# Swapping side chains in an antibody against a MerR-type protein

The target is an HTH merR-type domain-containing protein from Bacteroidota.

Target sequence: MTTEINNTIHLKAYSIGELAKMYDINWRTLKKWIEPFESEVGKRRGRFYTIIQVKVIFEKLGMPSID

Starting antibody Fv, with VH and VL each numbered sequentially: VH: QVQLPESGPRLVKPSETLSLTCSVSGEPVDSVFYGWTWIRQHPGKGLEWIGNIFGSGDTDYSPSLKTRLTISIDTSKNQFYLRLNSATAADTAVYYCARTLRYRSRGGQLIIITDVWGQGTTVTVSS VL: DIVMTQSPLSLPVTPGEPASISCRSSQSLEDSDGSSALDWYLQKPGQSPQLLIYLASNRFSGVPDRFSGSGSGTYFTLKISRVEAEDVGVYYCMQSFQLPPTFGQGTKVEIK

This is the structural model for those sequences.
Amino acid sequence: MTTEINNTIHLKAYSIGELAKMYDINWRTLKKWIEPFESEVGKRRGRFYTIIQVKVIFEKLGMPSID
Amino acid sequence: QVQLPESGPRLVKPSETLSLTCSVSGEPVDSVFYGWTWIRQHPGKGLEWIGNIFGSGDTDYSPSLKTRLTISIDTSKNQFYLRLNSATAADTAVYYCARTLRYRSRGGQLIIITDVWGQGTTVTVSS
Amino acid sequence: DIVMTQSPLSLPVTPGEPASISCRSSQSLEDSDGSSALDWYLQKPGQSPQLLIYLASNRFSGVPDRFSGSGSGTYFTLKISRVEAEDVGVYYCMQSFQLPPTFGQGTKVEIK
């Protein structure tokens, strides 16, 4: 099976639920992963992270799995 | 399409600083999707990971080298750099720059996959 | 550091025949989701390394399907179902489970 590693992930705004699904975890686990970096990410407005916040999340956590 | 030529002096005297440049073409060095990595290949010992840098400036260093090691990035030149102080003969190697993907597994592990490599440049540490 | 041990270190092959290379780690590379952070690279003569397999069994883009990876935990295998002349070079396994990533010693594949 040939898989292109980064073809399907776009840098855009995502909800915490969308990011959690991308990482294949529940949102409470994602919240725990983000917690050490919360000062750098900034606080979530409701359920969503902005494009800038998502960029920081991807840089600090690494990208979601492509599987 | 992404190319990563390495450049810098090929001969370094013992105790001096080994300095290399990786010039990234075909994509921005500050892309969130990638890290930028130095790896070296020792005569007879194979490959050794040196360290990684992101567009943000965050670094990961090999513990065995970290006291001598600086990796830096210049987004305006689209380049990243290796600086290894106090060179010895053990630092003689082919040095590669490389592009890495950095993934977080569902179990919480950071996974590093190196998908594009430079051509390599030979550095000899000798008097 | 996790020590990666490859076997064999030298592998003479006949074109058209299968080949198999093993890699052992000094500790498990398995994540809680069952995946293993083990990659395979090929360095052809005069070239830089190129990625073949990631996460033990996933072929990288453009890698022929005669290459397959298997294994989990501490023991991993790269198989070439029918060796071609272009497959010669040094094969390395690498763990990315913990810092620093570490490589096996390499397996040199040559035509007999």
């Amino acid at each position: 099976m040939t898989t292109e590693i980064n073809n399907t992930i776009h840098l855009k705004a995502y909800s915490i639920g969308e990011l959690a699904k991308m990482y294949d975890i529940n949102w409470r686990t994602l919240k725990k992963w983000i917690e050490p970096f919360e000062s750098e990410v900034g606080k979530r407005r409701g359920r969503f992270y902005t494009i800038i916040q998502v960029k920081v999340i991807f840089e600090k956590l690494g990208m979601p799995s492509i599987d | 399409q992404v190319q990563l030529p390495e450049s810098g002096p090929r001969l370094v005297k013992p105790s001096e600083t080994l300095s290399l440049t990786c010039s990234v073409s075909g994509e921005p060095v500050d892309s969130v999707f990638y890290g930028w990595t130095w790896i070296r290949q020792h005569p007879g010992k194979g490959l050794e990971w040196i360290g990684n840098i992101f567009g943000s400036g965050d670094t990961d260093y090999s513990p065995s080298l970290k006291t001598r090691l600086t990796i830096s990035i210049d987004t305006s030149k689209n380049q990243f750099y290796l600086r290894l102080n106090s060179a010895t003969a053990a630092d003689t190697a082919v040095y590669y720059c490389a592009r890495t993907l950095r993934y977080r597994s569902r179990g919480g592990q950071l996974i590093i996959i190196t998908d594009v490599w430079g051509q390599g440049t030979t550095v000899t540490v000798s008097s | 550091d996790i020590v990666m041990t490859q076997s064999p270190l030298s592998l003479p092959v006949t074109p058209g025949e299968p080949a198999s290379i093993s890699c052992r780690s000094s500790q498990s590379l398995e994540d809680s989701d069952g995946s293993s952070a083990l990659d395979w690279y090929l360095q052809k003569p005069g070239q830089s390394p190129q990625l073949l397999i990631y996460l033990a069994s996933n072929r990288f883009s453009g890698v022929p399907d005669r290459f397959s990876g298997s294994g989990s935990g501490t023991y991993f295998t790269l198989k070439i179902s029918r060796v071609e002349a272009e497959d010669v070079g040094v094969y390395y396994c690498m763990q990315s489970f913990q810092l620093p990533p570490t490589f096996g010693q390499g397996t040199k594949v040559e035509i007999k």

Structures and outcomes alike are computed, so every verdict comes from a modelled interface rather than an experiment.

## Trial 1

VH p.Phe33Val / VL p.Tyr54Leu is predicted to diminish binding. VH Phe33, in CDR-H1, rests against target Met63, which valine only grazes. In the VL framework, leucine loses the contact Tyr54 makes with target Ile66. New hydrogen bonds form elsewhere, but apparently do not make up for trading two broad rings for smaller side chains. The starting sequence remains the working design.

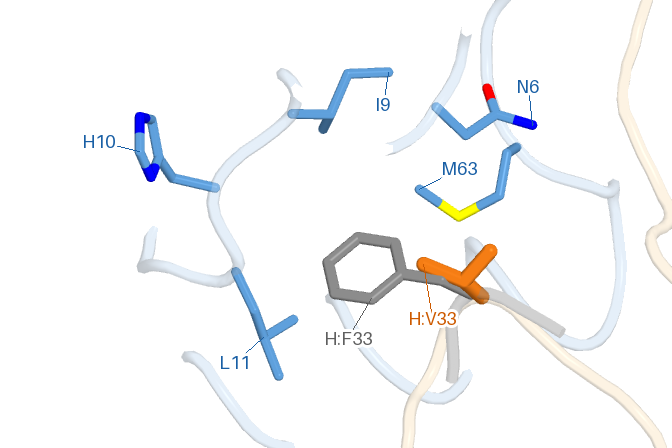
VH p.Phe33Val near target Ile9 and Met63, with the old side chain gray, the new one orange and target residues blue. The close-ups each come from a single predicted structure, whose polar contacts are dashed; the text follows the consensus of the predictions, so the two can differ.

## Trial 2

VH p.Phe33His / p.Tyr103Gly is inferior by the score. Histidine keeps the contact with target Met63 and adds Asn7. In CDR-H3, however, glycine gives up most of Tyr103's packing against target Met63 and Ile66, and the pose shifts. Uncovering those hydrophobic residues is a plausible cost, though neither swap is tested alone.

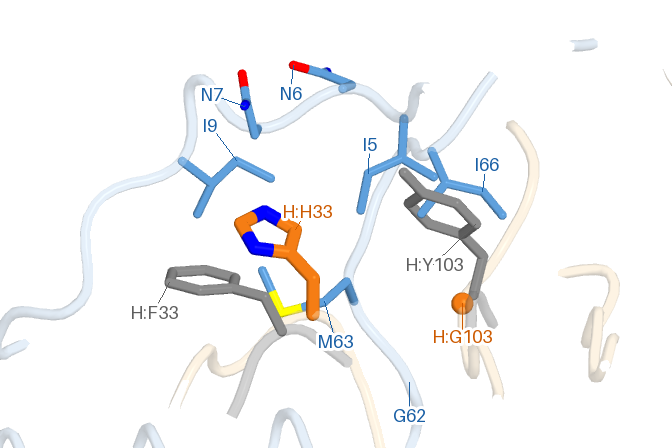
VH p.Phe33His / p.Tyr103Gly with target Asn7, Met63 and Ile66.

## Trial 3

VH p.Asp58Asn / p.Tyr103Asp / p.Ser105Phe is expected to hurt badly. No reliable pose emerges, so only the old contacts offer clues. Asparagine lacks the charge for VH Asp58's salt bridge to target Lys60, and aspartate seems a poor substitute for a ring lying on target Met63 and Ile66. Phenylalanine adds bulk where serine only brushes target Trp33.

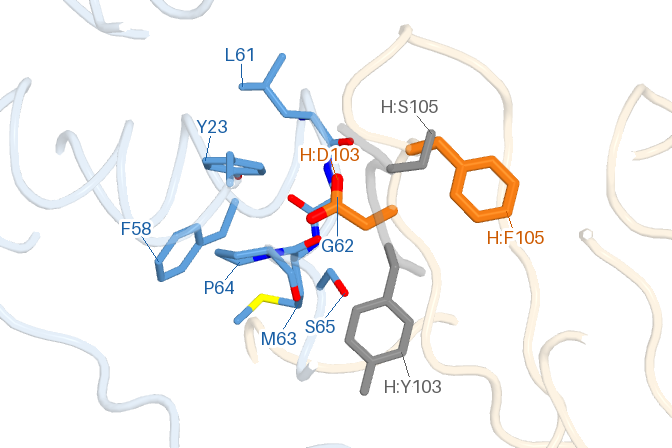
VH p.Tyr103Asp / p.Ser105Phe laid onto the earlier design's pose, near target Tyr23, Met63 and Ser65.

## Trial 4

VH p.Leu101His is predicted to boost binding and becomes the working design. This CDR-H3 leucine packs against target Ile5, whereas histidine finds no lasting partner. Nearby, VH Tyr103 gains contact with target Ser65. The loop may settle differently, but the contacts do not clearly explain the gain.

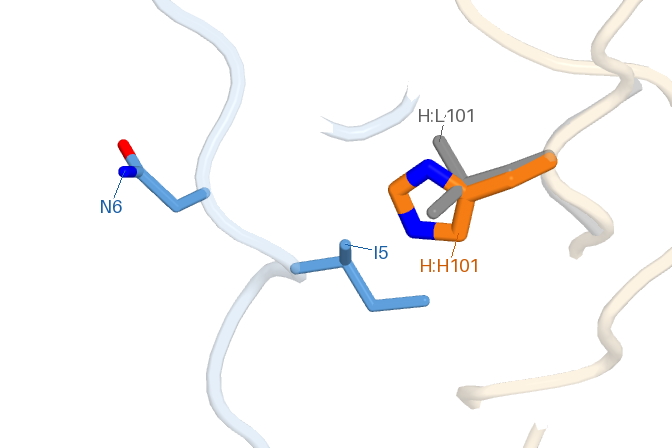
VH p.Leu101His beside target Ile5 and Asn6.

## Trial 5

VH p.Phe33Met / VL p.Ser61Thr leaves predicted binding about the same, and is not kept. VH Phe33 now lies against target Ile9 and Met63, while methionine only skims Asn7 and Met63. At VL 61, in CDR-L2, neither residue holds a steady contact. A large, flexible hydrophobe may be an acceptable stand-in for the ring.

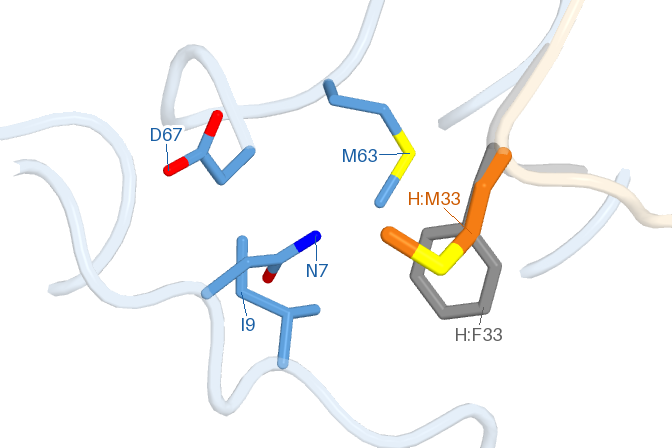
VH p.Phe33Met among target Asn7, Ile9 and Met63.

## Trial 6

By the score, VH p.Tyr34Arg / p.Asp58Ser / p.Leu110Pro is inferior. Serine at VH 58, in CDR-H2, replaces a like-charge approach to target Glu40 with a hydrogen bond, but sacrifices the Lys60 salt bridge. VH 34 has no steady contact before or after, and VH 110 stays marginal.

The pose shifts, costing VH Val32 its packing on target Lys55 and Phe58, and VH Arg102 its hydrogen bond to target Glu59's backbone. Those losses may outweigh the local relief.

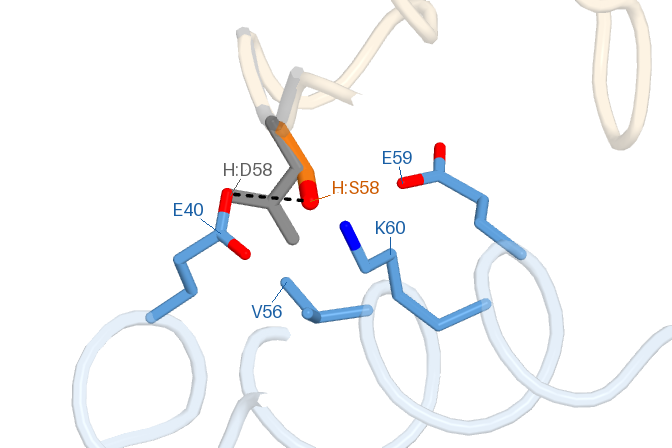
VH p.Asp58Ser near target Glu40 and Lys60, with the old binder laid onto the new pose.

## Trial 7

VH p.Phe33Pro / VL p.Phe60Arg is expected to hurt. Proline keeps target Met63 and trades Ile9 for Phe58, while neighboring VH Val32 loses target Lys55 and Phe58. Proline's constrained backbone may reshape CDR-H1. At VL 60, in CDR-L2, neither side chain engages the target consistently.

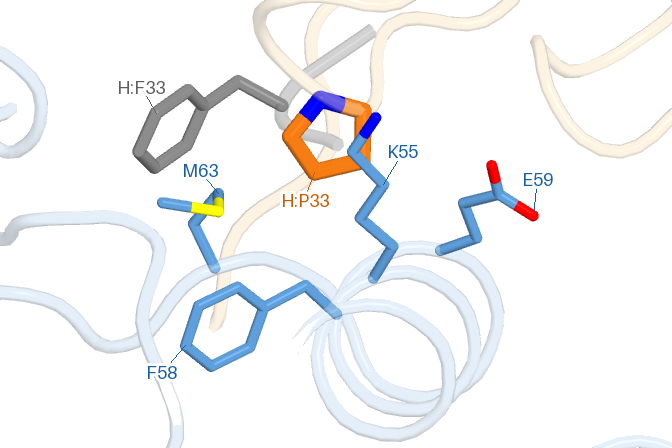
VH p.Phe33Pro near target Lys55, Phe58 and Met63, with the old binder laid onto the new pose.

## Trial 8

Alone, VH p.Ser105Tyr is predicted to diminish binding sharply. Serine sits lightly against target Trp33, while tyrosine just reaches Ser65 and Asp67. The pose moves, VH Tyr103 loses target Ser65, and VH Arg102 loses its bond to target Glu59's backbone. In this version of CDR-H3, the ring seems to disturb established contacts without seating itself.

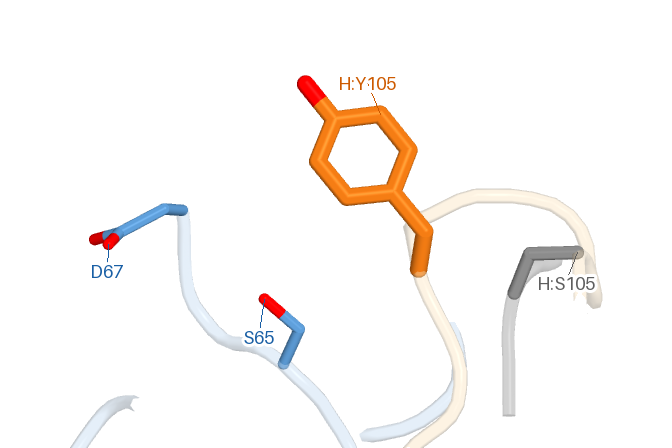
VH p.Ser105Tyr with target Ser65 and Asp67.

## Trial 9

VH p.Tyr34Arg / VL p.Phe60Ala is far inferior by the score. Neither old residue has a steady target contact, and nor does the arginine. Alanine lightly meets target Thr3 and Glu4, while VH Asp115 comes close to the like-charged Glu4. Both variants carrying VH Arg34 have fared poorly, so the tyrosine may support the antibody's own structure.

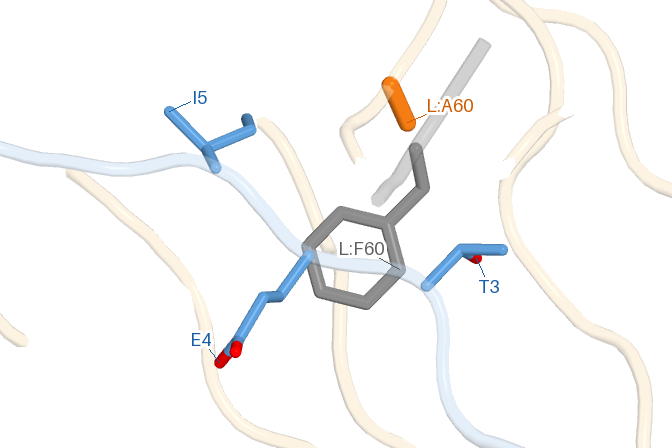
VL p.Phe60Ala near target Thr3, Glu4 and Ile5.

## Trial 10

VH p.Gly107Ser / VL p.Phe60Ala is expected to help, and the working design takes both swaps. Serine, like glycine, only brushes target Trp33, and alanine again grazes target Thr3 and Glu4. VH Asp115 still approaches Glu4, but this time also packs against it and hydrogen-bonds to target Ile5's backbone.

Removing the ring may make room for the target's N-terminal segment. Since trial 9 shares the alanine, the accompanying VH swap evidently matters.

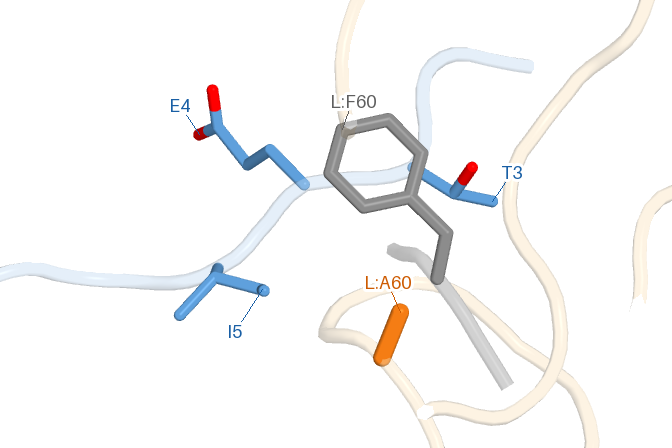
VL p.Phe60Ala alongside target Thr3, Glu4 and Ile5.

## Trial 11

VH p.Val32Met / p.Ser105Val / p.Arg106Ile is predicted to diminish binding severely, and yields no dependable pose. VH Val32 fits against target Lys55, Phe58 and Glu59, where methionine may be too long. Isoleucine cannot replace VH Arg106's salt bridge to target Asp24, and valine adds branching beside the tip of CDR-H3. Any of the three could contribute.

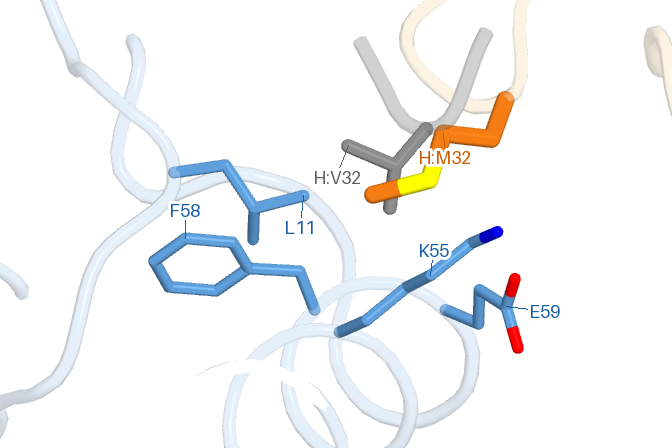
VH p.Val32Met with target Leu11, Lys55, Phe58 and Glu59.

## Trial 12

VH p.Gly55Ser / p.Ser105Tyr / p.Arg106Lys is superior by the score, and all three are carried forward. Lysine preserves both the packing and the salt bridge with target Asp24. Serine, in CDR-H2, makes a faint new contact with target Glu59. Tyrosine now packs against target Ser65, which it barely reached in trial 8.

The ring's fit therefore seems to depend on context, perhaps on the neighboring VH Lys106 or Ser107. No single swap can take the credit.

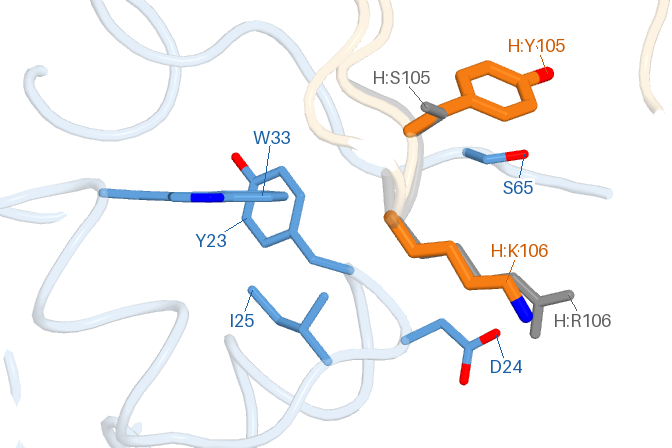
VH p.Ser105Tyr / p.Arg106Lys with target Asp24, Trp33 and Ser65.

## Trial 13

VH p.Arg102Leu is expected to hurt greatly. Leucine keeps the backbone-to-backbone hydrogen bond with target Met63 and packs against Gly62, but cannot supply arginine's hydrogen bond to the backbone of target Glu59. That residue lies near a helix end, where exposed carbonyls generally suit a positively charged donor. Hydrophobic contact appears to be a poor replacement.

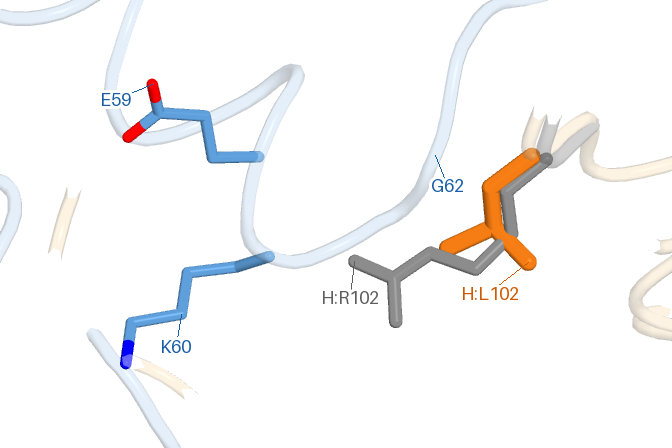
VH p.Arg102Leu near target Glu59, Lys60 and Gly62.

## Trial 14

VH p.Gly108Pro is inferior by the score. Proline packs against target Trp33, which glycine hardly reaches, and other contacts appear, including the VH Asp58 salt bridge to target Lys60. However, VH Phe33 loses target Leu11, VH Tyr103 loses target Met63, and VH Arg104 loses target Tyr23. Stiffening CDR-H3 may pull these residues out of place.

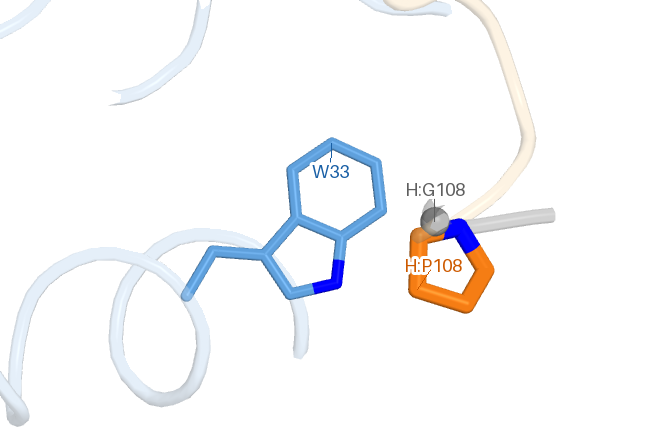
VH p.Gly108Pro beside target Trp33.

## Trial 15

VL p.Ala60Lys is predicted to diminish binding substantially. Alanine lightly touches target Thr3 and Glu4, but lysine finds no steady partner, despite that nearby acid. VH Arg99 loses its salt bridge to target Glu4, and VH Phe33 loses target Leu11. The long side chain may displace the target's N-terminal segment, and regaining the VH Asp58 salt bridge to target Lys60 does not rescue the design.

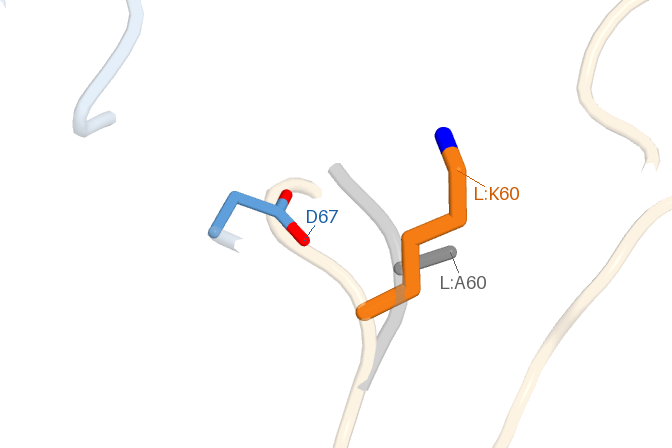
VL p.Ala60Lys with target Asp67, the old binder laid onto the new pose.

## What this target wants

The best design comes from trial 12 and carries VH p.Gly55Ser / p.Leu101His / p.Ser105Tyr / p.Arg106Lys / p.Gly107Ser / VL p.Phe60Ala. It is far superior to the start by the score, with a confidently modelled interface.

Final sequence: VH: QVQLPESGPRLVKPSETLSLTCSVSGEPVDSVFYGWTWIRQHPGKGLEWIGNIFSSGDTDYSPSLKTRLTISIDTSKNQFYLRLNSATAADTAVYYCARTHRYRYKSGQLIIITDVWGQGTTVTVSS VL: DIVMTQSPLSLPVTPGEPASISCRSSQSLEDSDGSSALDWYLQKPGQSPQLLIYLASNRASGVPDRFSGSGSGTYFTLKISRVEAEDVGVYYCMQSFQLPPTFGQGTKVEIK

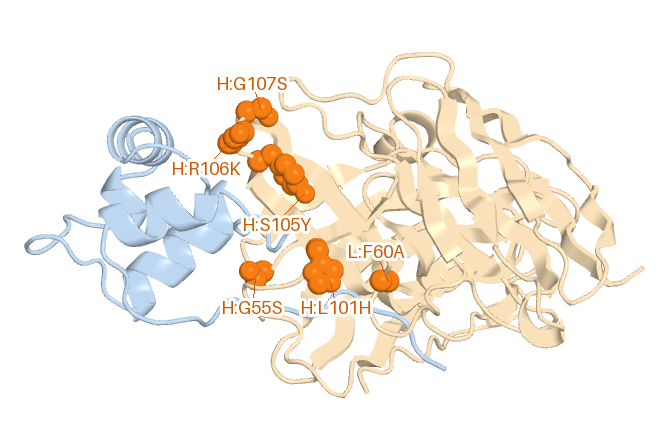
The whole final complex, with the target pale blue, the binder pale orange and side chains that differ from the start as orange spheres.

The predictions favor a CDR-H3 that holds the target's C-terminal helix end and the loop after it. The clearest requirement is VH Arg102, bonding to the backbone of target Glu59. VH Arg104, never swapped, bonds to the backbones of target Leu61 and Met63 and packs against Tyr23 and Trp33. An aromatic ring at VH 103 covers target Met63 and Ile66, while arginine or lysine at VH 106 pairs with target Asp24.

In CDR-H1, the models favor compact Val32 against target Lys55, Phe58 and Glu59, and a large hydrophobe at VH 33 against target Ile9, Leu11 and Met63. They also favor a small residue at VL 60, apparently leaving room for the target's N-terminus. There, VH Arg99 pairs with target Glu4, VH Asp115 and VL Ser61 supply hydrogen bonds, and VH His101, VH Ile113, VL Leu51 and VL Tyr54 surround target Ile5.

The predictions argue against leucine at VH 102, proline at VH 108 and lysine at VL 60. On the weaker evidence of combined swaps, they also disfavor arginine at VH 34 and stripping the bulk from VH 33 or 103. Tyrosine at VH 105 is favored only in the right company, so it needs to be judged together with the rest of the design.